The starting design is a 65-residue minibinder with three helices, modelled against an MD-2-related lipid-recognition protein-like sequence from Apocrita. Its first two helices lie across a patch of target loops and neighbouring strands.

Target sequence: MPSIPIPSPYLSGLSALVFSLTSYHLTPRHATRMTSSSILFFATILLTVNADVVQWKPCPTEPNTPSFCEINEVRVNPCKEAAQGKACNLKKGEDAKISFDFTPKFTSSKLESRAYWANQLVDLPLMGMKTDACKDGTACPINKDAKNTYTINLPISKKYPVRPFDVKWKLWNVEKEEEACCFIFQIKLVK

Starting binder: QEFEEYMKILKKIEELFKNNNGKNFLKILGFILEIMMSQSSNKEQRRKIKRMIKKIRKKIRRKSQ

Predicted starting complex, target first:
Amino acid sequence: MPSIPIPSPYLSGLSALVFSLTSYHLTPRHATRMTSSSILFFATILLTVNADVVQWKPCPTEPNTPSFCEINEVRVNPCKEAAQGKACNLKKGEDAKISFDFTPKFTSSKLESRAYWANQLVDLPLMGMKTDACKDGTACPINKDAKNTYTINLPISKKYPVRPFDVKWKLWNVEKEEEACCFIFQIKLVK
Amino acid sequence: QEFEEYMKILKKIEELFKNNNGKNFLKILGFILEIMMSQSSNKEQRRKIKRMIKKIRKKIRRKSQ
Repeated sequence: MPSIPIPSPYLSGLSALVFSLTSYHLTPRHATRMTSSSILFFATILLTVNADVVQWKPCPTEPNTPSFCEINEVRVNPCKEAAQGKACNLKKGEDAKISFDFTPKFTSSKLESRAYWANQLVDLPLMGMKTDACKDGTACPINKDAKNTYTINLPISKKYPVRPFDVKWKLWNVEKEEEACCFIFQIKLVK
Repeated sequence: QEFEEYMKILKKIEELFKNNNGKNFLKILGFILEIMMSQSSNKEQRRKIKRMIKKIRKKIRRKSQ
């Protein structure tokens, strides 16, 4: 299987789910042709990705900076576009649920979390979101190497322009701010 | 709190505007200010942001002539 251009962070966690959904080749006459069955099986694996699981990328870092956090999975609801690997269309004036699994390389009982409109010059914080992550996002304390889930409901203002946005999400130890989780994903605000 | 953080960002944008004249750079600043205005509920902040947007648009128009 040469040349599957799979970015490593978001496909490794999905393999088990895809296998359970595609084990029979998807055709009623699944023993018809080996080449056809292989193609259908492979295409079905790609099509069975969880609809709310989104593609994301790590935040840019300096070359010798250690990683303090692994992002295991990012989920956005509603996001029917996630099944096609496309940016979520989020309606202005409605809520979006943002959730992610993370594995910190640090222990903390005081966490903050913020989202930002990312751009080339300045990351502009989203205003009016709850930022105490221990109170409104995840259970604290978090422990080094233990997987956790952060979840928040995000109201989308009607005042935002209709366009694509890069959203940067940070979650960090209040007592040592370099101890942080960070990822970027794309959305498109629509009417 | 969020108001003070916003005012720090506005001050930084004002410095960037004074120190830079590139057309693409000015367009990015205008975009940031439009998002900030969309998020602000404070009338004084919105008025200040509107003035900065007008200055940026005027400067962009002069560069197009």

All the structures and binding effects described here come from computation, and none has been measured.

On the binder's first helix, E2 and Y6 rest against the target's M127, E5 forms a salt bridge with target R114, and I9 meets target L124 and P125. On the second helix, F25, I28, L29 and I32 gather around the target's L121. Binder I35 sits among target W117, L124, P161 and F165, and a turn further on, S38 and Q39 hydrogen-bond to the target. Each mutant is made from, and compared with, the best design so far, called the template.

What happens with E2F and F31D together, that is, E2→F/F31→D? The mutant ranks about the same, so the template stays. F2 gives up the glutamate's hydrogen bond to the target's G128 backbone and lies against target R114, P125 and M127. On the second helix, D31 trades the ring's contacts with target R163 and F165 for a salt bridge to R163. Binder S38 also loses its hydrogen bond. Gains and losses may cancel, but the two mutations cannot be judged separately.

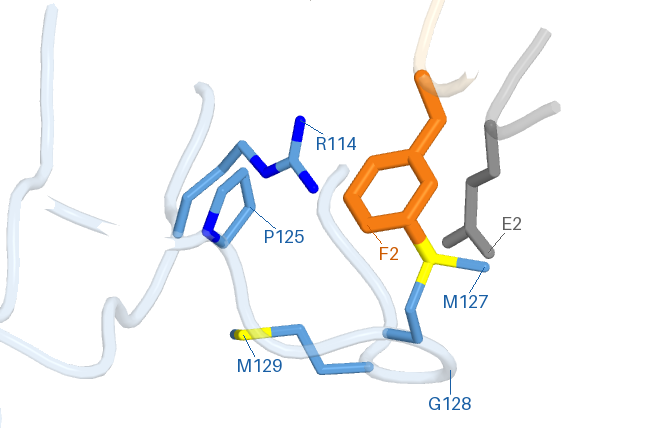
E2→F is shown near target R114, P125, M127 and G128, with the old side chain in gray, the new one in orange and target residues in blue. Here and below, any dashes link polar atoms that lie close in one sampled model; the text counts only contacts that most of the models share.

Does shrinking a second-helix side chain with I32→A matter? Predicted affinity hardly moves, and I32 is kept. The isoleucine touches the target's N119 and L121, whereas alanine touches target L124, which binder I9 no longer reaches. A large side chain seems dispensable here.

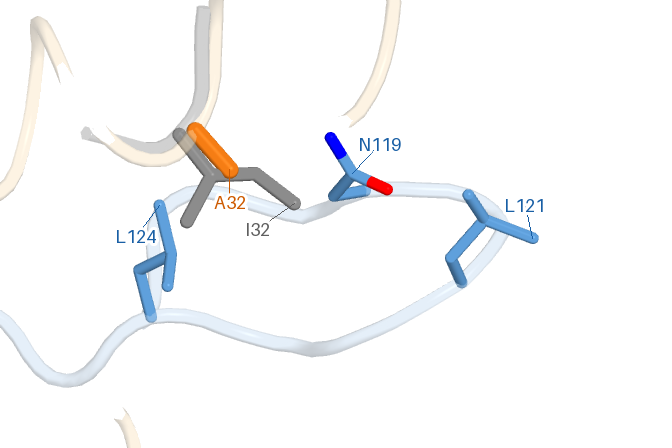
I32→A is shown with target N119, L121 and L124.

What about Q39→N, which keeps the amide but removes a methylene? This mutant ranks far lower and is dropped. From the second helix, Q39 hydrogen-bonds to the target's W117 and Y160 and to the backbone of target P125 and M127. With asparagine, the binder cannot be placed reliably. Hydrogen bonds demand particular distances and angles, so the shorter side chain probably cannot reach the same partners.

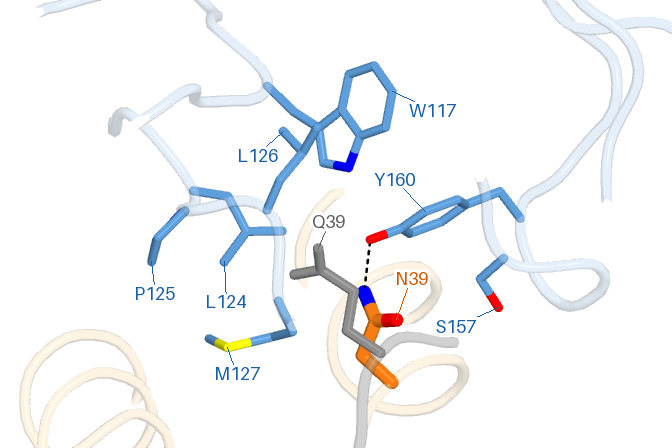
Q39→N is shown among target residues including W117, P125, M127 and Y160.

How does an isomer fare, in I35→L? The predicted effect is neutral, leaving the template as it is. Leucine keeps the contacts with target W117, L124 and F165 and exchanges P161 for Y160. This hydrophobic patch appears to accept either branching pattern in a side chain of this size.

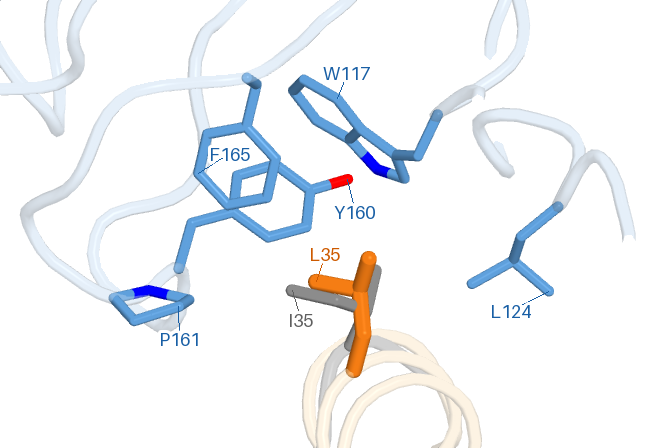
I35→L is shown with target W117, L124, Y160, P161 and F165.

What does Y6→D do on the first helix? It is predicted to diminish binding and is not kept. Tyrosine leans on the target's M127, while the mutant has no dependable bound arrangement from which to read new contacts. Aspartate is short, charged and a poor helix former, so it may unsettle this part of the binder.

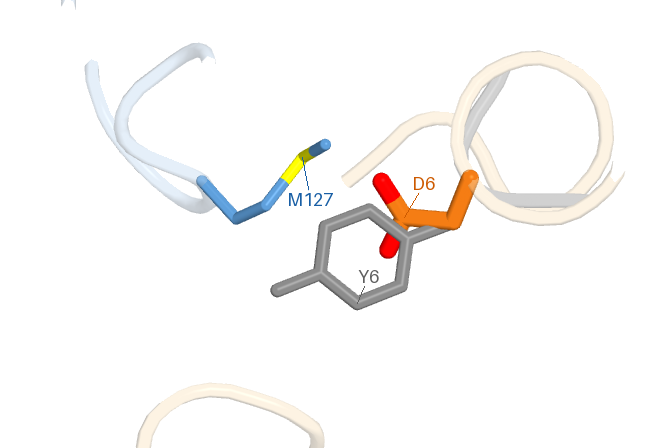
Y6→D is shown beside target M127, with the mutant laid onto the earlier design's pose.

And if the mutations are F25→R/S40→P? The ranking is essentially unchanged, and neither is carried forward. R25 loses the phenylalanine's contact with target L121, while P40, in a binder loop where serine had no lasting contact, just grazes target S157. The binder also shifts: its L29 and F31 lose their contacts, its N24 reaches target L121, and its Y6 hydrogen-bonds to the backbone of target P125. The new contacts may compensate for the old.

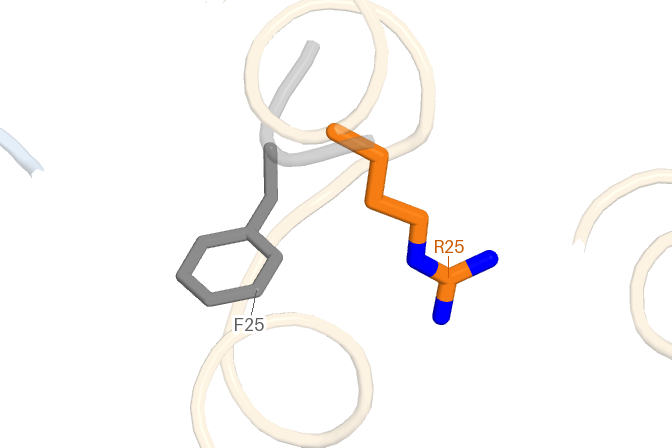
F25→R is shown with the old binder laid onto the new pose and no target residue close enough to draw.

What follows from putting proline in the second helix, with I28→P? Predicted affinity stays about level, and the template is retained. Proline touches target L121, as isoleucine does. Nearby, binder I9, L29 and I32 shed some contact while Y6 gains some. Proline often disrupts helices, and the contacts do not show why it is tolerated here.

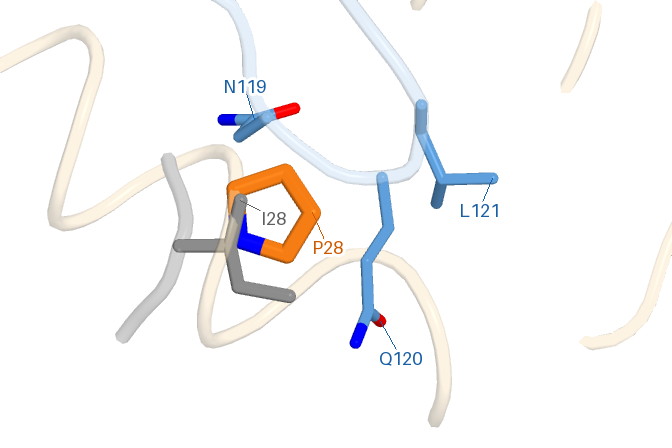
I28→P is shown with target N119, Q120 and L121.

How does a small hydroxyl side chain compare with the amide, in Q39→S? The mutant is a poorer predicted binder, so Q39 stays. Its placement on the target is uncertain, and serine is probably too short to link target W117 and Y160 with the loop backbone as glutamine does. Together with the asparagine mutant, this suggests that polarity is not enough without reach.

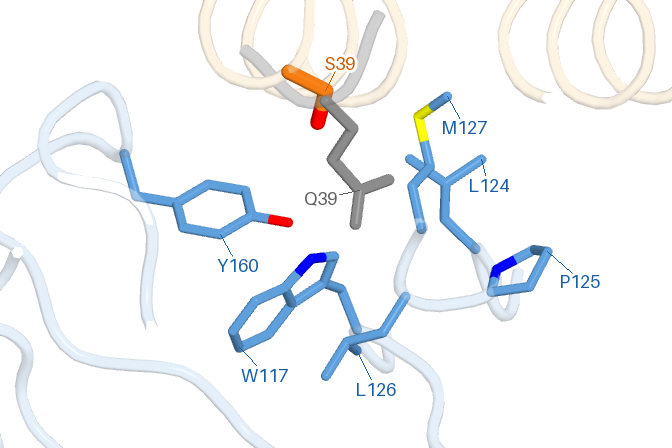
Q39→S is shown among target residues including W117, P125, M127 and Y160.

Does one carbon make a difference in I9→V? It does: predicted affinity is lower, and the mutation is set aside. I9 extends from the first helix to target L124 and P125, but the valine mutant yields no trustworthy bound model. Valine may fall short of that nonpolar surface, which would make even this conservative change costly.

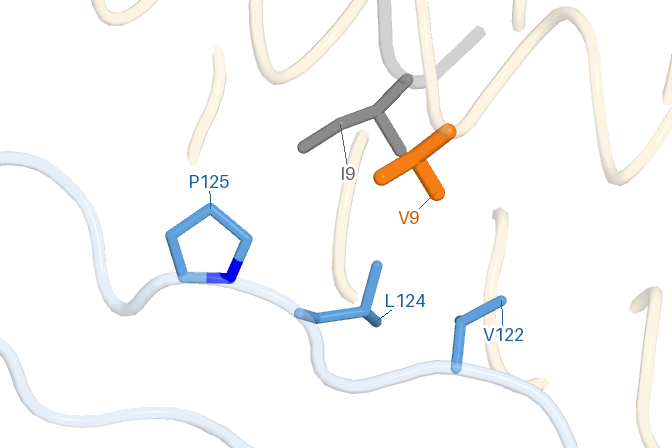
I9→V is shown with target V122, L124 and P125.

What if a nonpolar side chain becomes an acid, with I28→E? The predicted effect is positive, and this mutant becomes the template. Isoleucine touches only the target's L121. Glutamate keeps that contact and adds a hydrogen bond to target N119 and a salt bridge with target R163. The likely advantage is that its carbon stem can lie against the leucine while its charged tip finds polar partners.

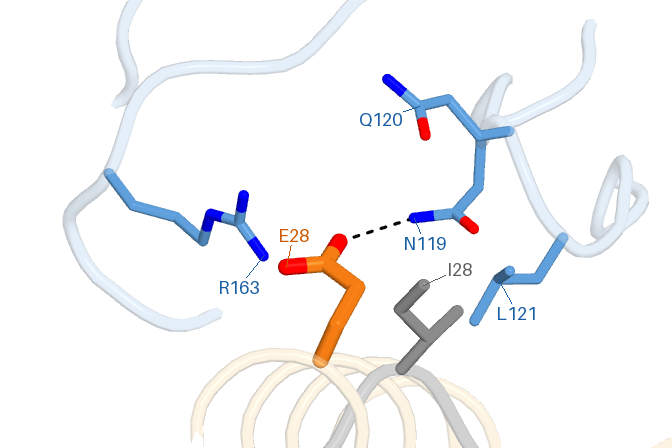
I28→E is shown with target N119, Q120, L121 and R163.

With E28 in place, what comes of Y6→E? The mutant ranks higher, so E6 joins the template. Tyrosine here contacts target L124 and M127, whereas glutamate only brushes M127, so the contacts do not explain the gain. The result does argue against blaming the earlier aspartate outcome simply on negative charge or loss of the ring. Glutamate's greater liking for helices could account for the difference, although the two mutants come from different templates.

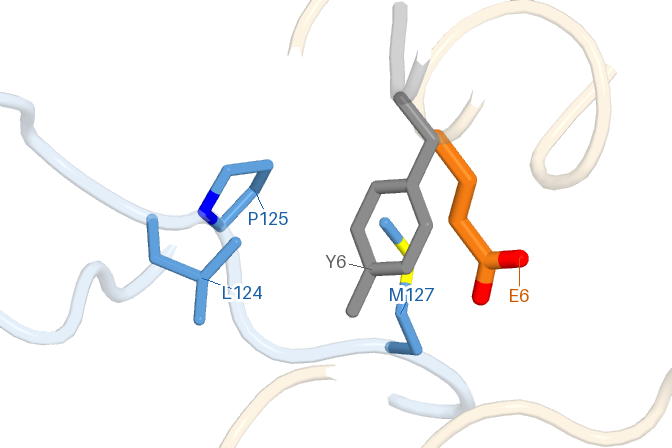
Y6→E is shown with target L124, P125 and M127.

How does L29→E fare on the second helix? It ranks lower, and L29 is kept. Leucine rests against target L121, while glutamate makes no lasting contact with the target. Unlike its neighbour at position 28, it seems to give up a hydrophobic contact without finding a polar partner. Binder R46 also comes close to target K159, and those like charges may add to the cost.

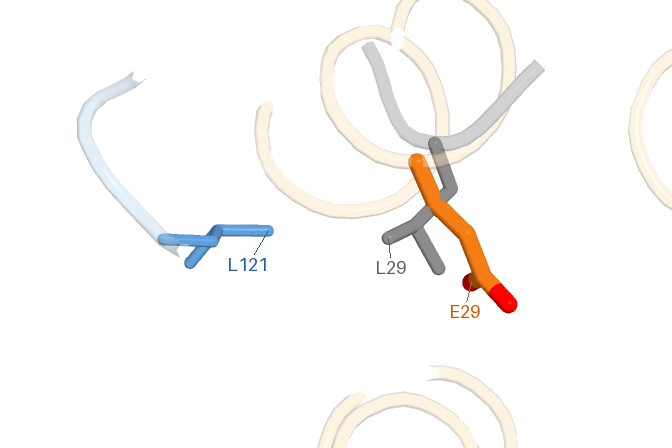
L29→E is shown beside target L121.

What about a nonpolar replacement on each contacting helix, E5→M/S38→I? The pair is predicted to boost binding, and both enter the template. M5 gives up the glutamate's salt bridge with target R114 and lies along R114 and P125, while binder E2 takes over the salt bridge. I38 loses the serine's hydrogen bond to the backbone of target K159 but stays against K159 and Y160. Arginine and lysine have long carbon stems, so burying more nonpolar surface is a plausible reason, though neither mutation can be credited alone.

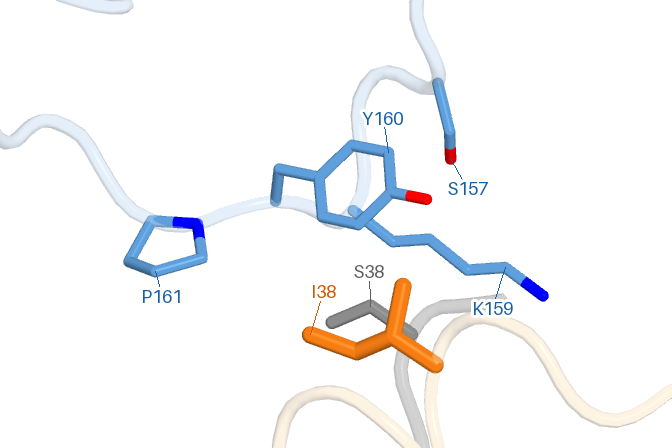
S38→I is shown with target S157, K159, Y160 and P161.

Does reversing a charge on the third helix, R62→E, change anything? Predicted affinity is much the same, and the template keeps R62. Neither side chain holds a steady contact with the target, which fits a position outside the interface.

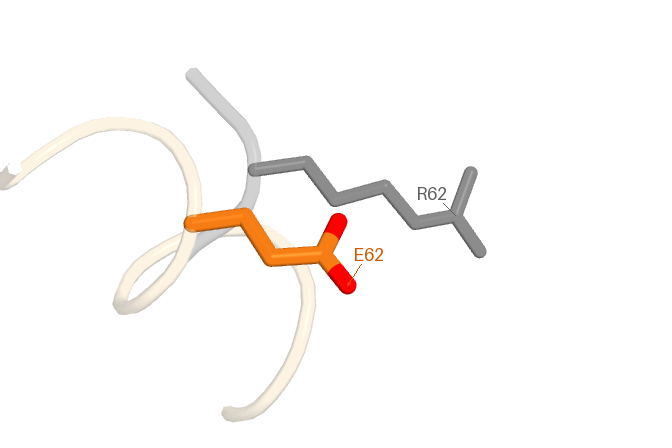
R62→E is shown with no target residue near enough to draw.

What does a long, basic side chain do in I32→K? The predicted effect is negative, so I32 remains. In this template, isoleucine touches target N119, L121 and V122. Lysine loses L121, gains L124 and hydrogen-bonds to the backbone of target W117 and V122. Since alanine also loses L121 and is tolerated in the starting design, the likelier problem is the charge. New hydrogen bonds may not repay the cost of drawing it out of water.

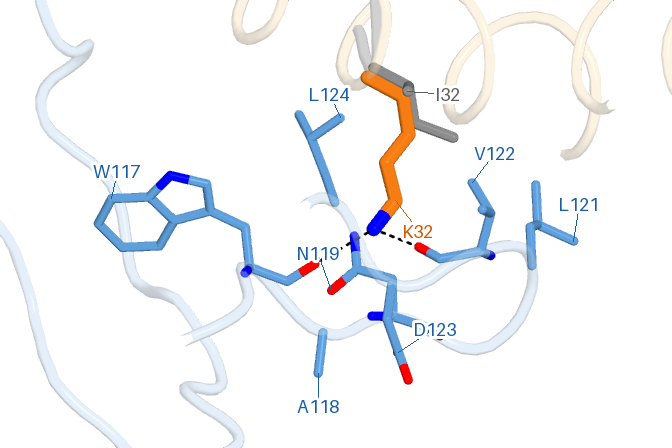
I32→K is shown among target residues including W117, N119, L121, V122 and L124.

How does the combination I35→F/R62→E compare? It makes a poorer predicted binder and is not adopted. Phenylalanine meets the same target residues as the template's isoleucine, namely W117, L124, Y160, P161 and F165, and position 62 still makes no lasting contact. Because R62→E alone is neutral, I35→F is the probable cause. The contacts offer no clear reason, but with leucine tolerated, the larger, rigid ring may simply fit less well.

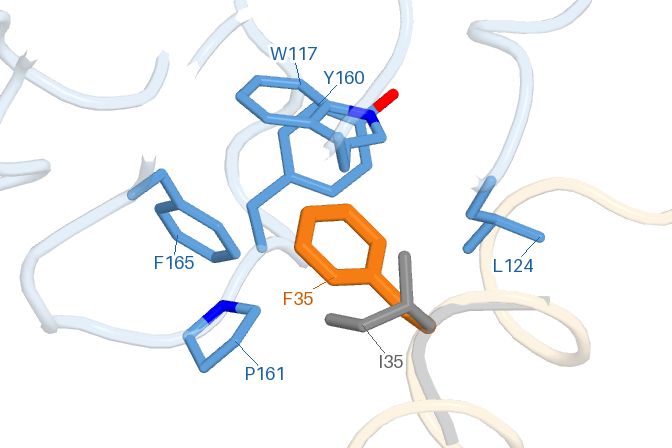
I35→F is shown with target W117, L124, Y160, P161 and F165.

The best design overall carries E5→M/Y6→E/I28→E/S38→I. It ranks far higher than the starting design, and its interface is predicted with confidence.

Final binder: QEFEMEMKILKKIEELFKNNNGKNFLKELGFILEIMMIQSSNKEQRRKIKRMIKKIRKKIRRKSQ

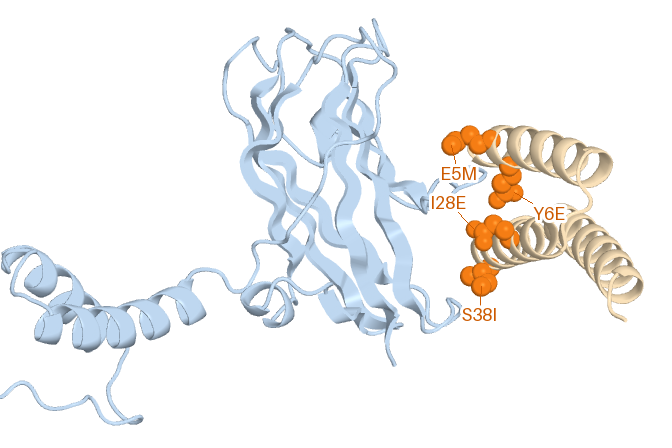
The whole final complex is shown with the target in pale blue, the binder in pale orange and the side chains that differ from the start as orange spheres.

Against this target, the predictions most strongly favor keeping glutamine at binder position 39, where it reaches the target's W117, Y160 and loop backbone. Around it they favor nonpolar side chains of the right size: isoleucine at 9 against target L124 and P125, leucine at 29 against target L121, and isoleucine or leucine at 35. Methionine at 5 and isoleucine at 38 are favored as a pair, with binder E2 supplying the salt bridge to target R114.

Glutamate is favored at binder positions 6 and 28, for less certain reasons. E6 has little contact with the target, and in the final model E28 touches only target L121, without the polar contacts seen when it is introduced. Binder positions 25, 31 and 62 appear more forgiving, and 32 accepts alanine as well as isoleucine. The predictions argue against shortening Q39 or I9, and against aspartate at 6, glutamate at 29, lysine at 32 and phenylalanine at 35.